Client: My starting design is a nanobody against a VapC family toxin from a Myxococcales type II toxin-antitoxin system. How does it sit?

Target: MRLLLDTCALLWFVDDADQLSATARQQLADGDNEVFVSVASYWEIVIKYHKGRLELPCEPDEWFSAAVAEDALLDVEAPDITALHRLGSPGEHKDPFDRLLIATASRLDLAIVTSDVRFAPYGVKVVW

Nanobody: EVQLVESGGGLVQAGGSLRLSCVASGIIIARVGMAWYRQPPGNERDWVATIGKFSIDYADSVKGRFTVSRDNAKNTLYLQMNSLEPEDTATYYCWDKANEIWGQGTLVTVSS

The two are predicted to dock like this:
């Protein structure tokens, strides 16, 4: 499977946190799966860190670089500006970072690793 | 299929050193919480160490003597054991948190 972590799932994955579901944990560990992260999640993390709403064991750039390298994660290239535009109606989910993740997953045919039920109505495959 | 294979155990004199290896297949160890446990003869498994992304935690009984590391390119977890004591005699296991899978273990015997 080709998996895209949402921001919360990324944080829980790197921290090895119990909030990560058993299914998500097993899928992310599976050597047959490719695991992707987006700069959108990094940007959201940076914003929350600077607002004092997120604690990290080190600076956000160091944290993200370590997560990508040490966890054998694949970084997603630049956002798809066409997919972002065509994501369309604002609907029920207003978070711009989540909308960017949805557009990326839809274009690249990735399943999103997320506990957020609001991703499913966009027609992306969800793993949890 | 997830498999963990420990090796490097053996007989060693007190004060000596050993390096244990745990080779993983079916998982990518960079993506999973890993730990070392040991089971002394006739006793329950005791936690030895856990390796995380930004920290490594050790049981008080092994701090300063044991070092956990990993080589992601080889998909291998290591336990370097120095200044071994007879009380360190046990079967040593690596543990995969994602699948809750144990290796088969490697026996370490420390003689006085």
């Amino acid at each position: 499977m080709r998996l895209l972590l949402d921001t919360c799932a990324l944080l829980w994955f790197v921290d090895d946190a119990d909030q990560l579901s058993a299914t998500a944990r097993q899928q992310l560990a599976d050597g047959d799966n490719e695991v992707f992260v987006s700069v959108a999640s990094y940007w959201e993390i940076v914003i929350k860190y600077h607002k004092g709403r997120l604690e990290l064991p080190c600076e956000p750039d160091e944290w993200f670089s370590a997560a990508v390298a040490e966890d054998a994660l694949l970084d997603v290239e630049a956002p798809d500006i066409t997919a972002l535009h065509r994501l369309g109606s604002p609907g029920e989910h207003k978070d711009p970072f989540d909308r960017l993740l949805i557009a990326t997953a839809s274009r690249l045919d990735l399943a999103i690793v997320t506990s957020d039920v609001r991703f499913a109505p966009y027609g992306v495959k969800v793993v949890w | 299929e997830v498999q963990l294979v420990e090796s490097g155990g053996g007989l060693v004199q007190a004060g000596g050193s050993l390096r244990l290896s745990c080779v993983a297949s079916g998982i990518i160890i960079a993506r999973v919480g890993m730990a070392w446990y040991r089971q002394p003869p006739g006793n329950e498994r005791d936690w030895v160490a856990t390796i995380g992304k930004f920290s490594i935690d050790y049981a008080d009984s092994v701090k300063g003597r044991f070092t956990v590391s990993r080589d992601n390119a080889k998909n291998t977890l290591y336990l370097q054991m120095n200044s071994l004591e007879p009380e360190d005699t046990a079967t040593y296991y690596c543990w995969d948190k994602a699948n809750e899978i144990w290796g088969q273990g490697t026996l370490v015997t420390v003689s006085s």

Consultant: All structures and outcomes here are computed predictions, with nothing measured experimentally. Numbering runs sequentially along each chain.

In CDR1, the backbones of G26 and I28 hydrogen-bond to target G31 and A29. Binder R31 lies against target F13, L28 and V35 and hydrogen-bonds to the backbone of L28, N33, D71 and A72. In CDR2, F54 covers target V14, P57, W63 and A66. In CDR3, K97 forms salt bridges with target D16 and D18.

Client: What does A30Y + R31L do in CDR1?

Consultant: Predicted affinity falls sharply. Binder A30 touched target D71 and R31 had its hydrogen-bond network, but the variant cannot be placed reliably, so its contacts are unknown.

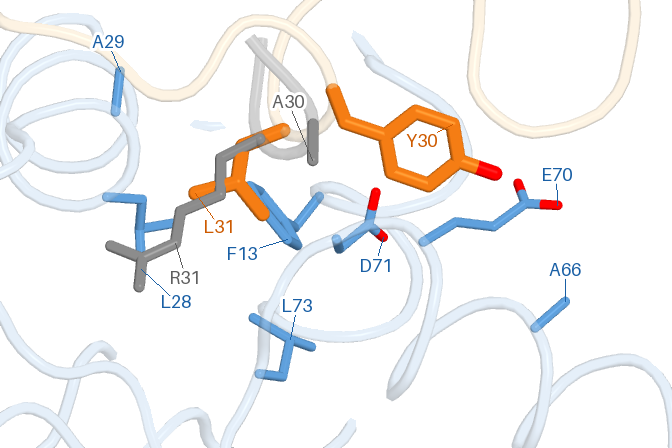
A30Y + R31L overlaid on the earlier pose near target F13, L28 and D71, with old side chains gray, new ones orange and target residues blue. The close-ups each come from a single predicted structure, whose polar contacts are dashed; some don't hold up in repeat predictions, and the text doesn't count them.

Client: And A30R alone?

Consultant: Predicted binding is reduced. The arginine forms salt bridges with target E70 and D71, but binder R31 loses its bonds to D71 and A72, and framework N72 its bond to E70. Those losses may outweigh the charge pairing.

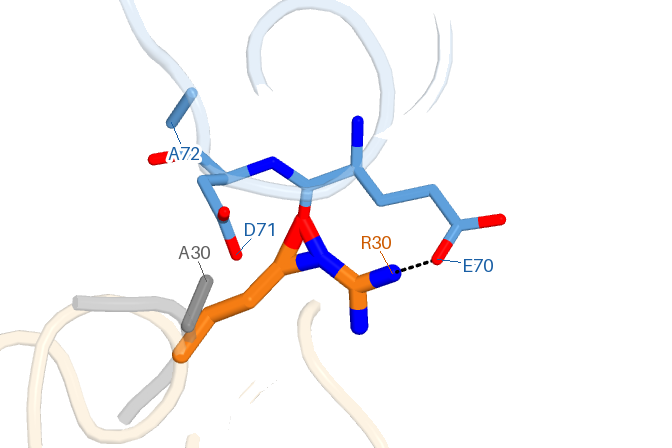
A30R beside target E70, D71 and A72.

Client: What about I28N + G52K?

Consultant: Predicted affinity rises, and this becomes the parent sequence. Binder N28 keeps the backbone bond to target A29 but leaves G31, and R31 drops its bond to D71. In CDR2, K52 reaches target D16, which glycine did not. Lysine suits an acidic neighbor, though neither swap can be credited separately.

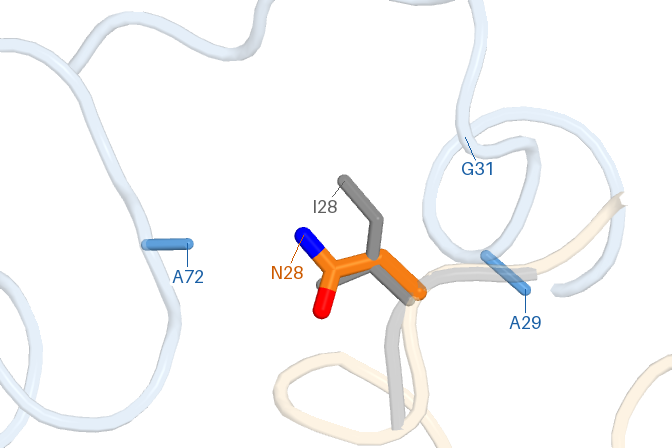
I28N near target A29, G31 and A72.

Client: How does N99F fare in CDR3?

Consultant: It is expected to be a stronger binder and is carried forward. Asparagine only grazed target Q26. Phenylalanine rests against it, and binder A98 gains contact and a backbone hydrogen bond there. The broad ring probably helps seat the loop.

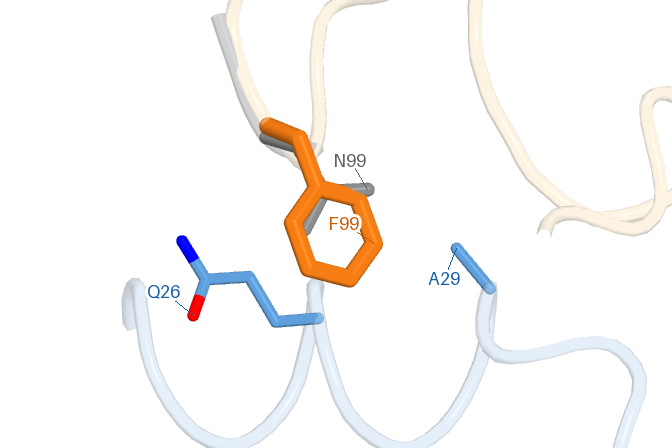
N99F beside target Q26 and A29.

Client: What about R31L by itself?

Consultant: It is predicted to be severely damaging. Leucine retains contact with target F13, but loses L28, V35 and the parent's hydrogen bonds to the backbone of L28, D30 and N33. It seems too short for this site, and its side chain cannot hydrogen-bond.

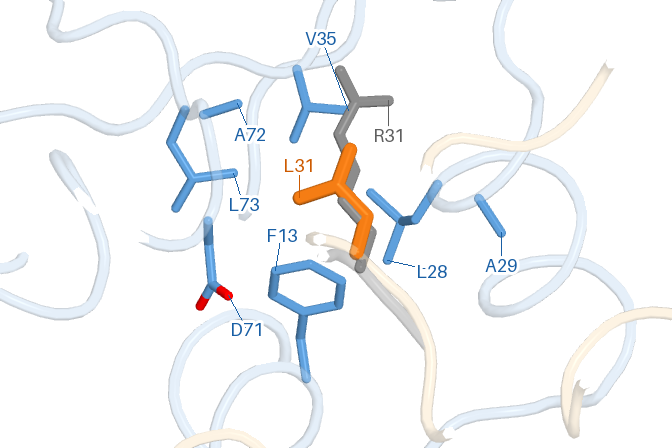
R31L near target F13, L28 and V35.

Client: And V32I + K52G?

Consultant: Predicted affinity falls. Binder I32 adds target R25 to valine's contact with A29, while G52 gives up D16. That loss is a plausible cause, but the swaps are not separated.

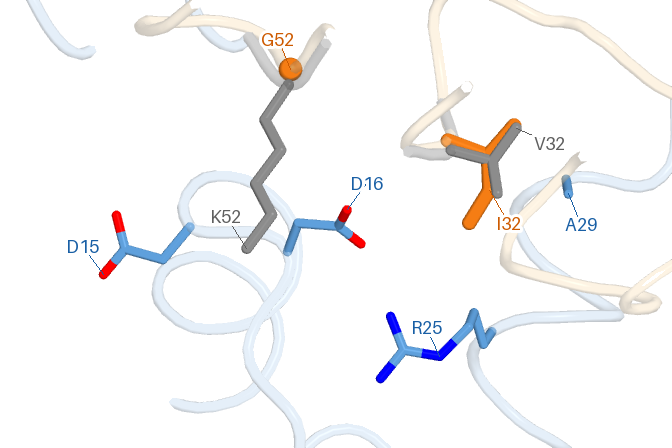
V32I + K52G near target D16, R25 and A29.

Client: What happens with R31F + F54L?

Consultant: Predicted binding is essentially unchanged, and the parent sequence stays. Binder F31 lacks arginine's hydrogen bonds but touches target A72 and L73 as well as F13, L28 and V35, so wider nonpolar contact may compensate. L54 keeps the same patch except P57, and binder K53 gains a bond to the backbone of target A67.

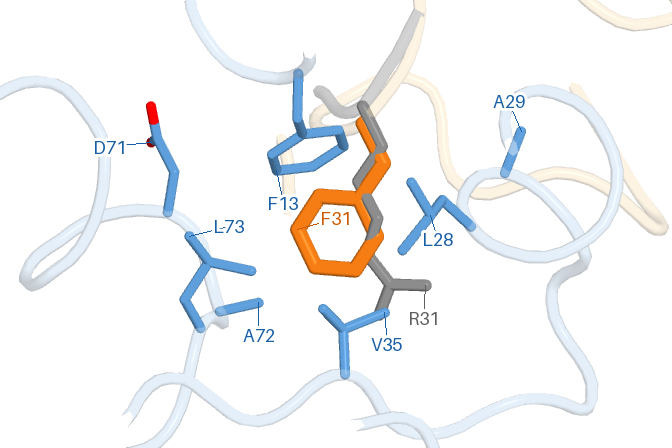
R31F among target F13, L28, V35, A72 and L73.

Client: How about G26Y + V32I?

Consultant: This is expected to be a weaker binder. Position 26 keeps its backbone bond to target G31, and position 32 still meets A29, so the contacts offer no explanation.

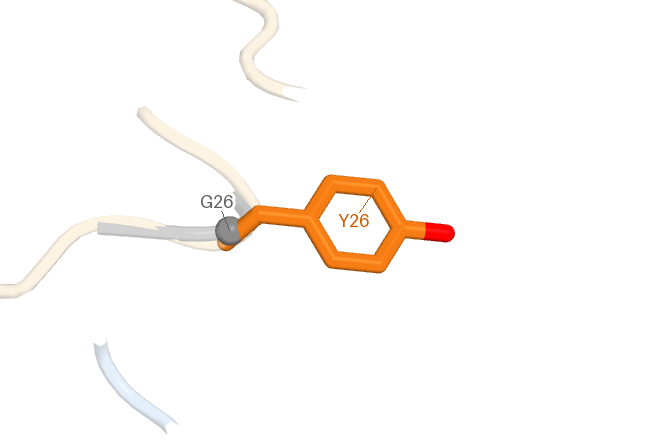
G26Y, with no target residue near enough to draw.

Client: And R31S + K97G?

Consultant: Predicted binding is greatly reduced. No dependable placement emerges. The pair removes both R31's network and K97's salt bridges with target D16 and D18, and either could matter.

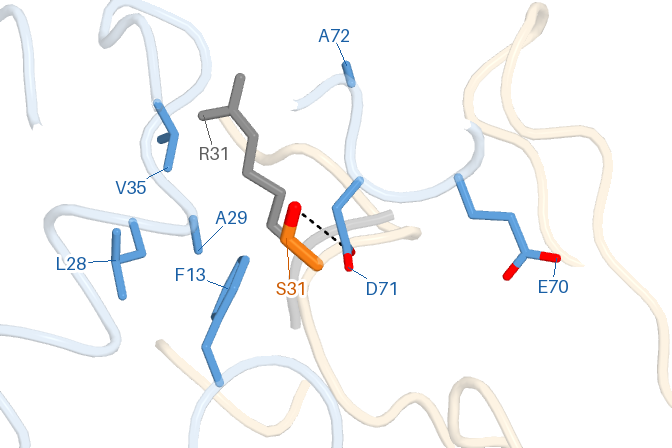
R31S near target F13, L28 and V35.

Client: What does I27S do in CDR1?

Consultant: It is predicted to be damaging. Both side chains only skim target A29 and G31. Binder A98 loses its snug contact with target Q26 while F99 gains A29, so isoleucine may support the loops' arrangement indirectly.

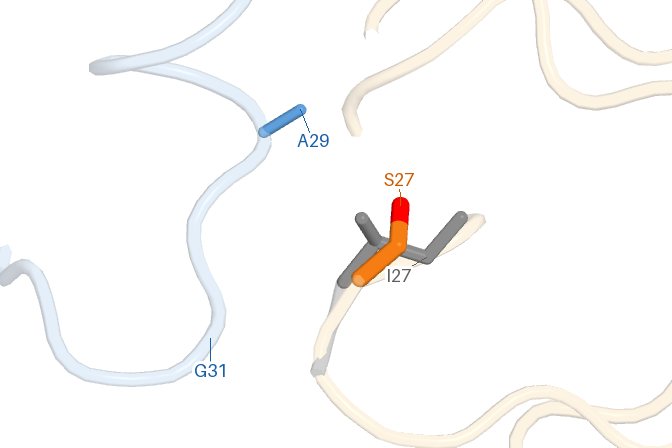
I27S beside target A29 and G31.

Client: What about G26Y + R31G?

Consultant: Predicted affinity falls steeply. Binder Y26 retains the bond to target G31, but glycine at 31 trades arginine's contacts for a backbone bond to target D71. Binder F99 again gains target A29 as A98 loosens from Q26. The emptied arginine site is the likely problem.

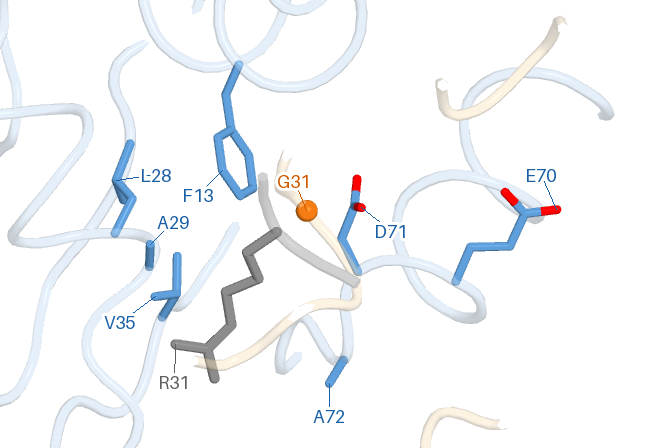
R31G near target F13, L28, V35 and D71.

Client: And R31Y?

Consultant: Predicted binding is reduced. Tyrosine touches target F13, V35, D71 and L73 but loses L28 and the hydrogen bonds, and binder V32 leaves target A29. Its hydroxyl may make it a more awkward fit than phenylalanine, which appears only alongside another swap.

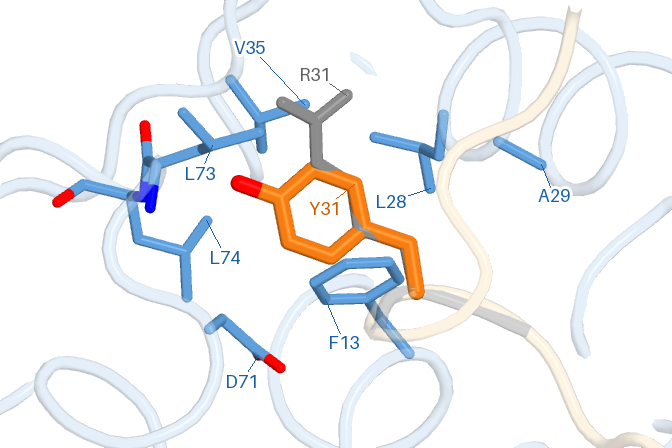
R31Y among target F13, V35, D71 and L73.

Client: How does K52R + F99R fare?

Consultant: Expect a much weaker binder. R52 gains a salt bridge with target D16 and R99 a hydrogen bond to Q26, yet binder A98 loses its close fit against Q26. The new polar bonds apparently cannot make up for what is lost.

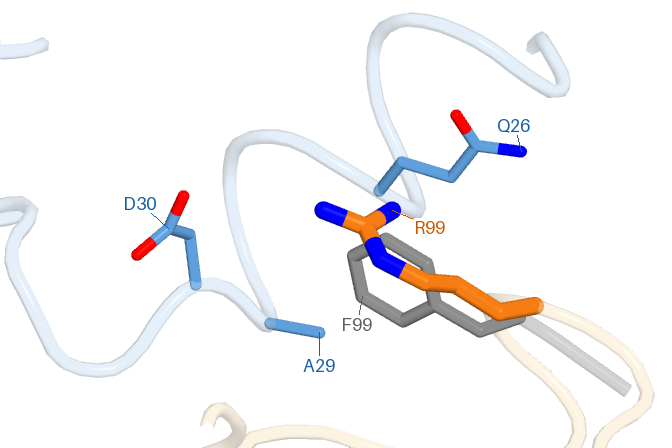
F99R near target Q26, A29 and D30.

Client: What about R31K?

Consultant: Predicted affinity falls. Lysine keeps the charge and the contacts with target F13, L28 and V35, but none of the backbone hydrogen bonds. This suggests that arginine's branched, hydrogen-donating tip matters beyond its charge.

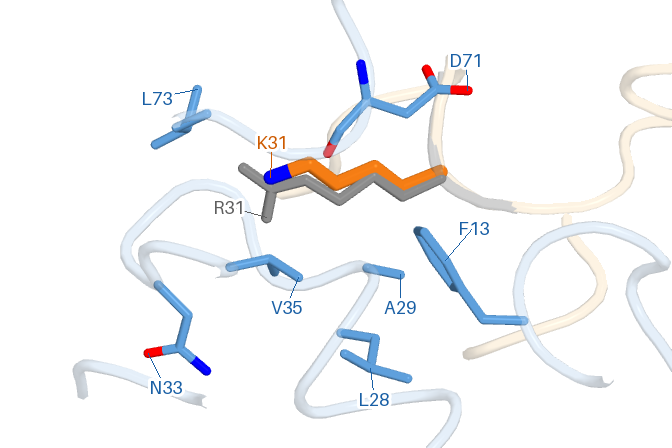
R31K near target F13, L28, N33 and V35.

Client: And G33T + F54M?

Consultant: The pair is predicted to be advantageous and becomes the parent sequence. Binder T33 hydrogen-bonds to target D16, as glycine did through its backbone. Flexible, nonpolar M54 covers target V14, W63 and A66 but not P57. Binder R31 loosens against target L28, and K97 loses its bond to the D16 backbone and its D18 salt bridge. These contacts explain little of the gain, and neither swap is isolated.

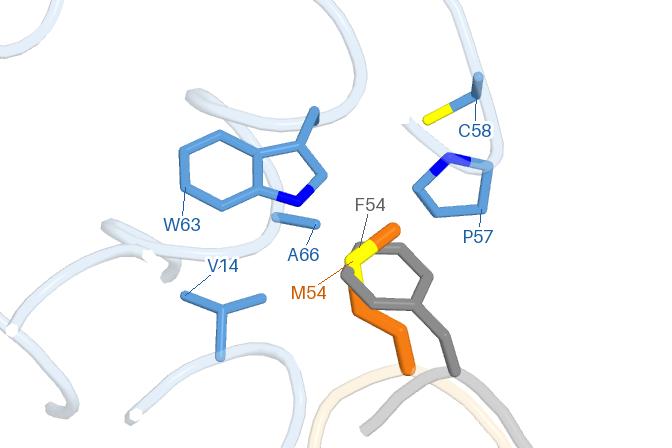
F54M near target V14, P57, W63 and A66.

Client: What does G26P + F99L do?

Consultant: Predicted binding is sharply reduced. Binder P26 still bonds to target G31, L99 still meets Q26, and R31 regains L28. However, binder K52 leaves target D16, K97 leaves R25, and A98 loses its bond to Q26. Proline's rigidity or the missing ring could be responsible.

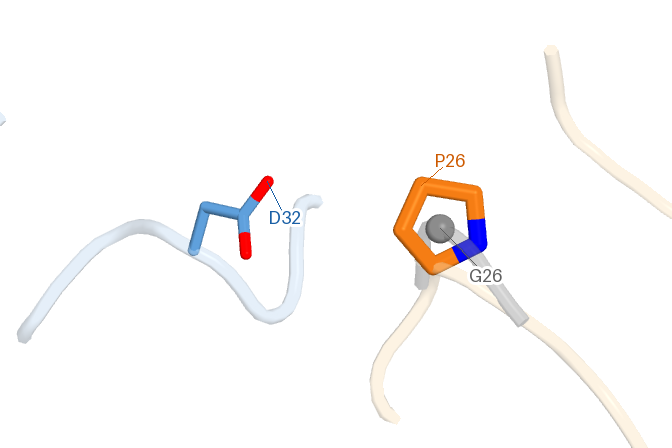
G26P near target D32.

Client: How about F99G?

Consultant: It is predicted to be highly damaging. Glycine has no lasting contact with the target. Although binder R31 regains target L28, K97 and A98 pull back from R25 and Q26, supporting the idea that the ring steadies CDR3.

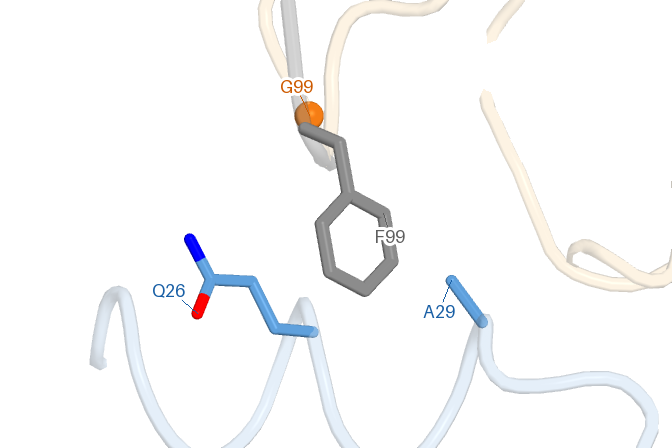
F99G near target Q26 and A29.

Client: And A30Y + F99D?

Consultant: This is expected to be a weaker binder. Alanine brushed target D71 and A72, whereas tyrosine leans on E70. Binder D99 hardly reaches target Q26, A98 loses its hold there, and K97 leaves R25. CDR3 again appears to loosen without the ring.

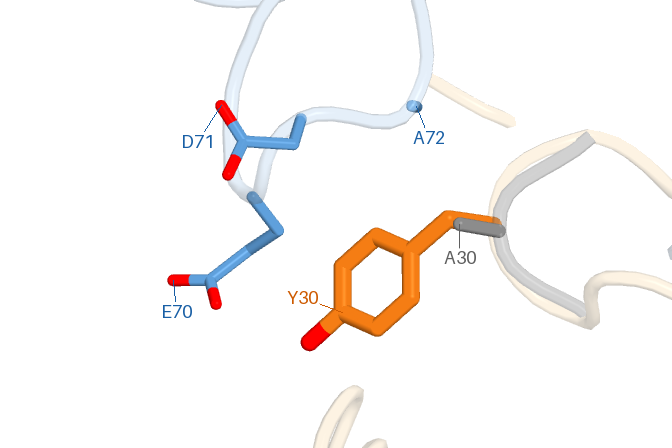
A30Y near target E70, D71 and A72.

Client: Which design comes out best, and what does this target want?

Consultant: The best carries I28N + G33T + G52K + F54M + N99F. Its predicted binding is greatly improved over the start, and its interface is modelled with confidence.

Final design: EVQLVESGGGLVQAGGSLRLSCVASGINIARVTMAWYRQPPGNERDWVATIKKMSIDYADSVKGRFTVSRDNAKNTLYLQMNSLEPEDTATYYCWDKAFEIWGQGTLVTVSS

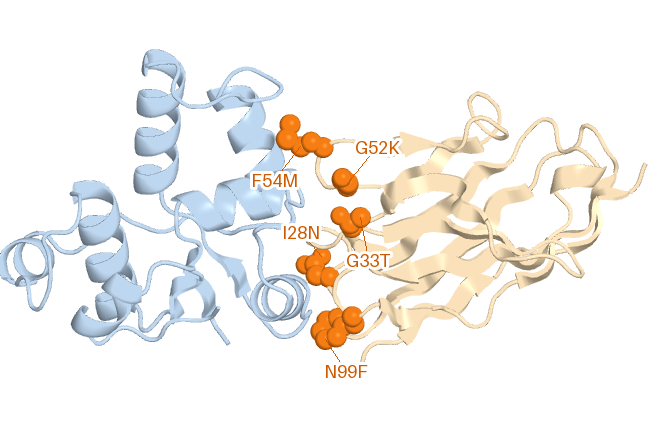
The final complex, with the target pale blue, the binder pale orange and side chains that differ from the start as orange spheres.

Consultant: The predictions favor arginine at binder position 31, lying against target F13 and V35 and bonding to the backbone of L28, D30 and N33. Phenylalanine there is tolerated when paired with F54L. They also favor phenylalanine at 99 against target Q26, and isoleucine at 27, between the CDR1 residues that bond backbone to backbone with the target.

Position 54 suits a nonpolar side chain over target V14, W63 and A66. Target D16 is met by binder T33, K52 and K97, a polar and positive group whose individual contributions remain unresolved.

The predictions argue against leucine, lysine, tyrosine or tiny residues at 31, and against losing the ring at 99. Keeping G26, A30 and V32 looks safest, though most of that evidence comes from paired swaps. Avoid adding salt bridges at the expense of existing contacts, since both variants that do so lower predicted affinity.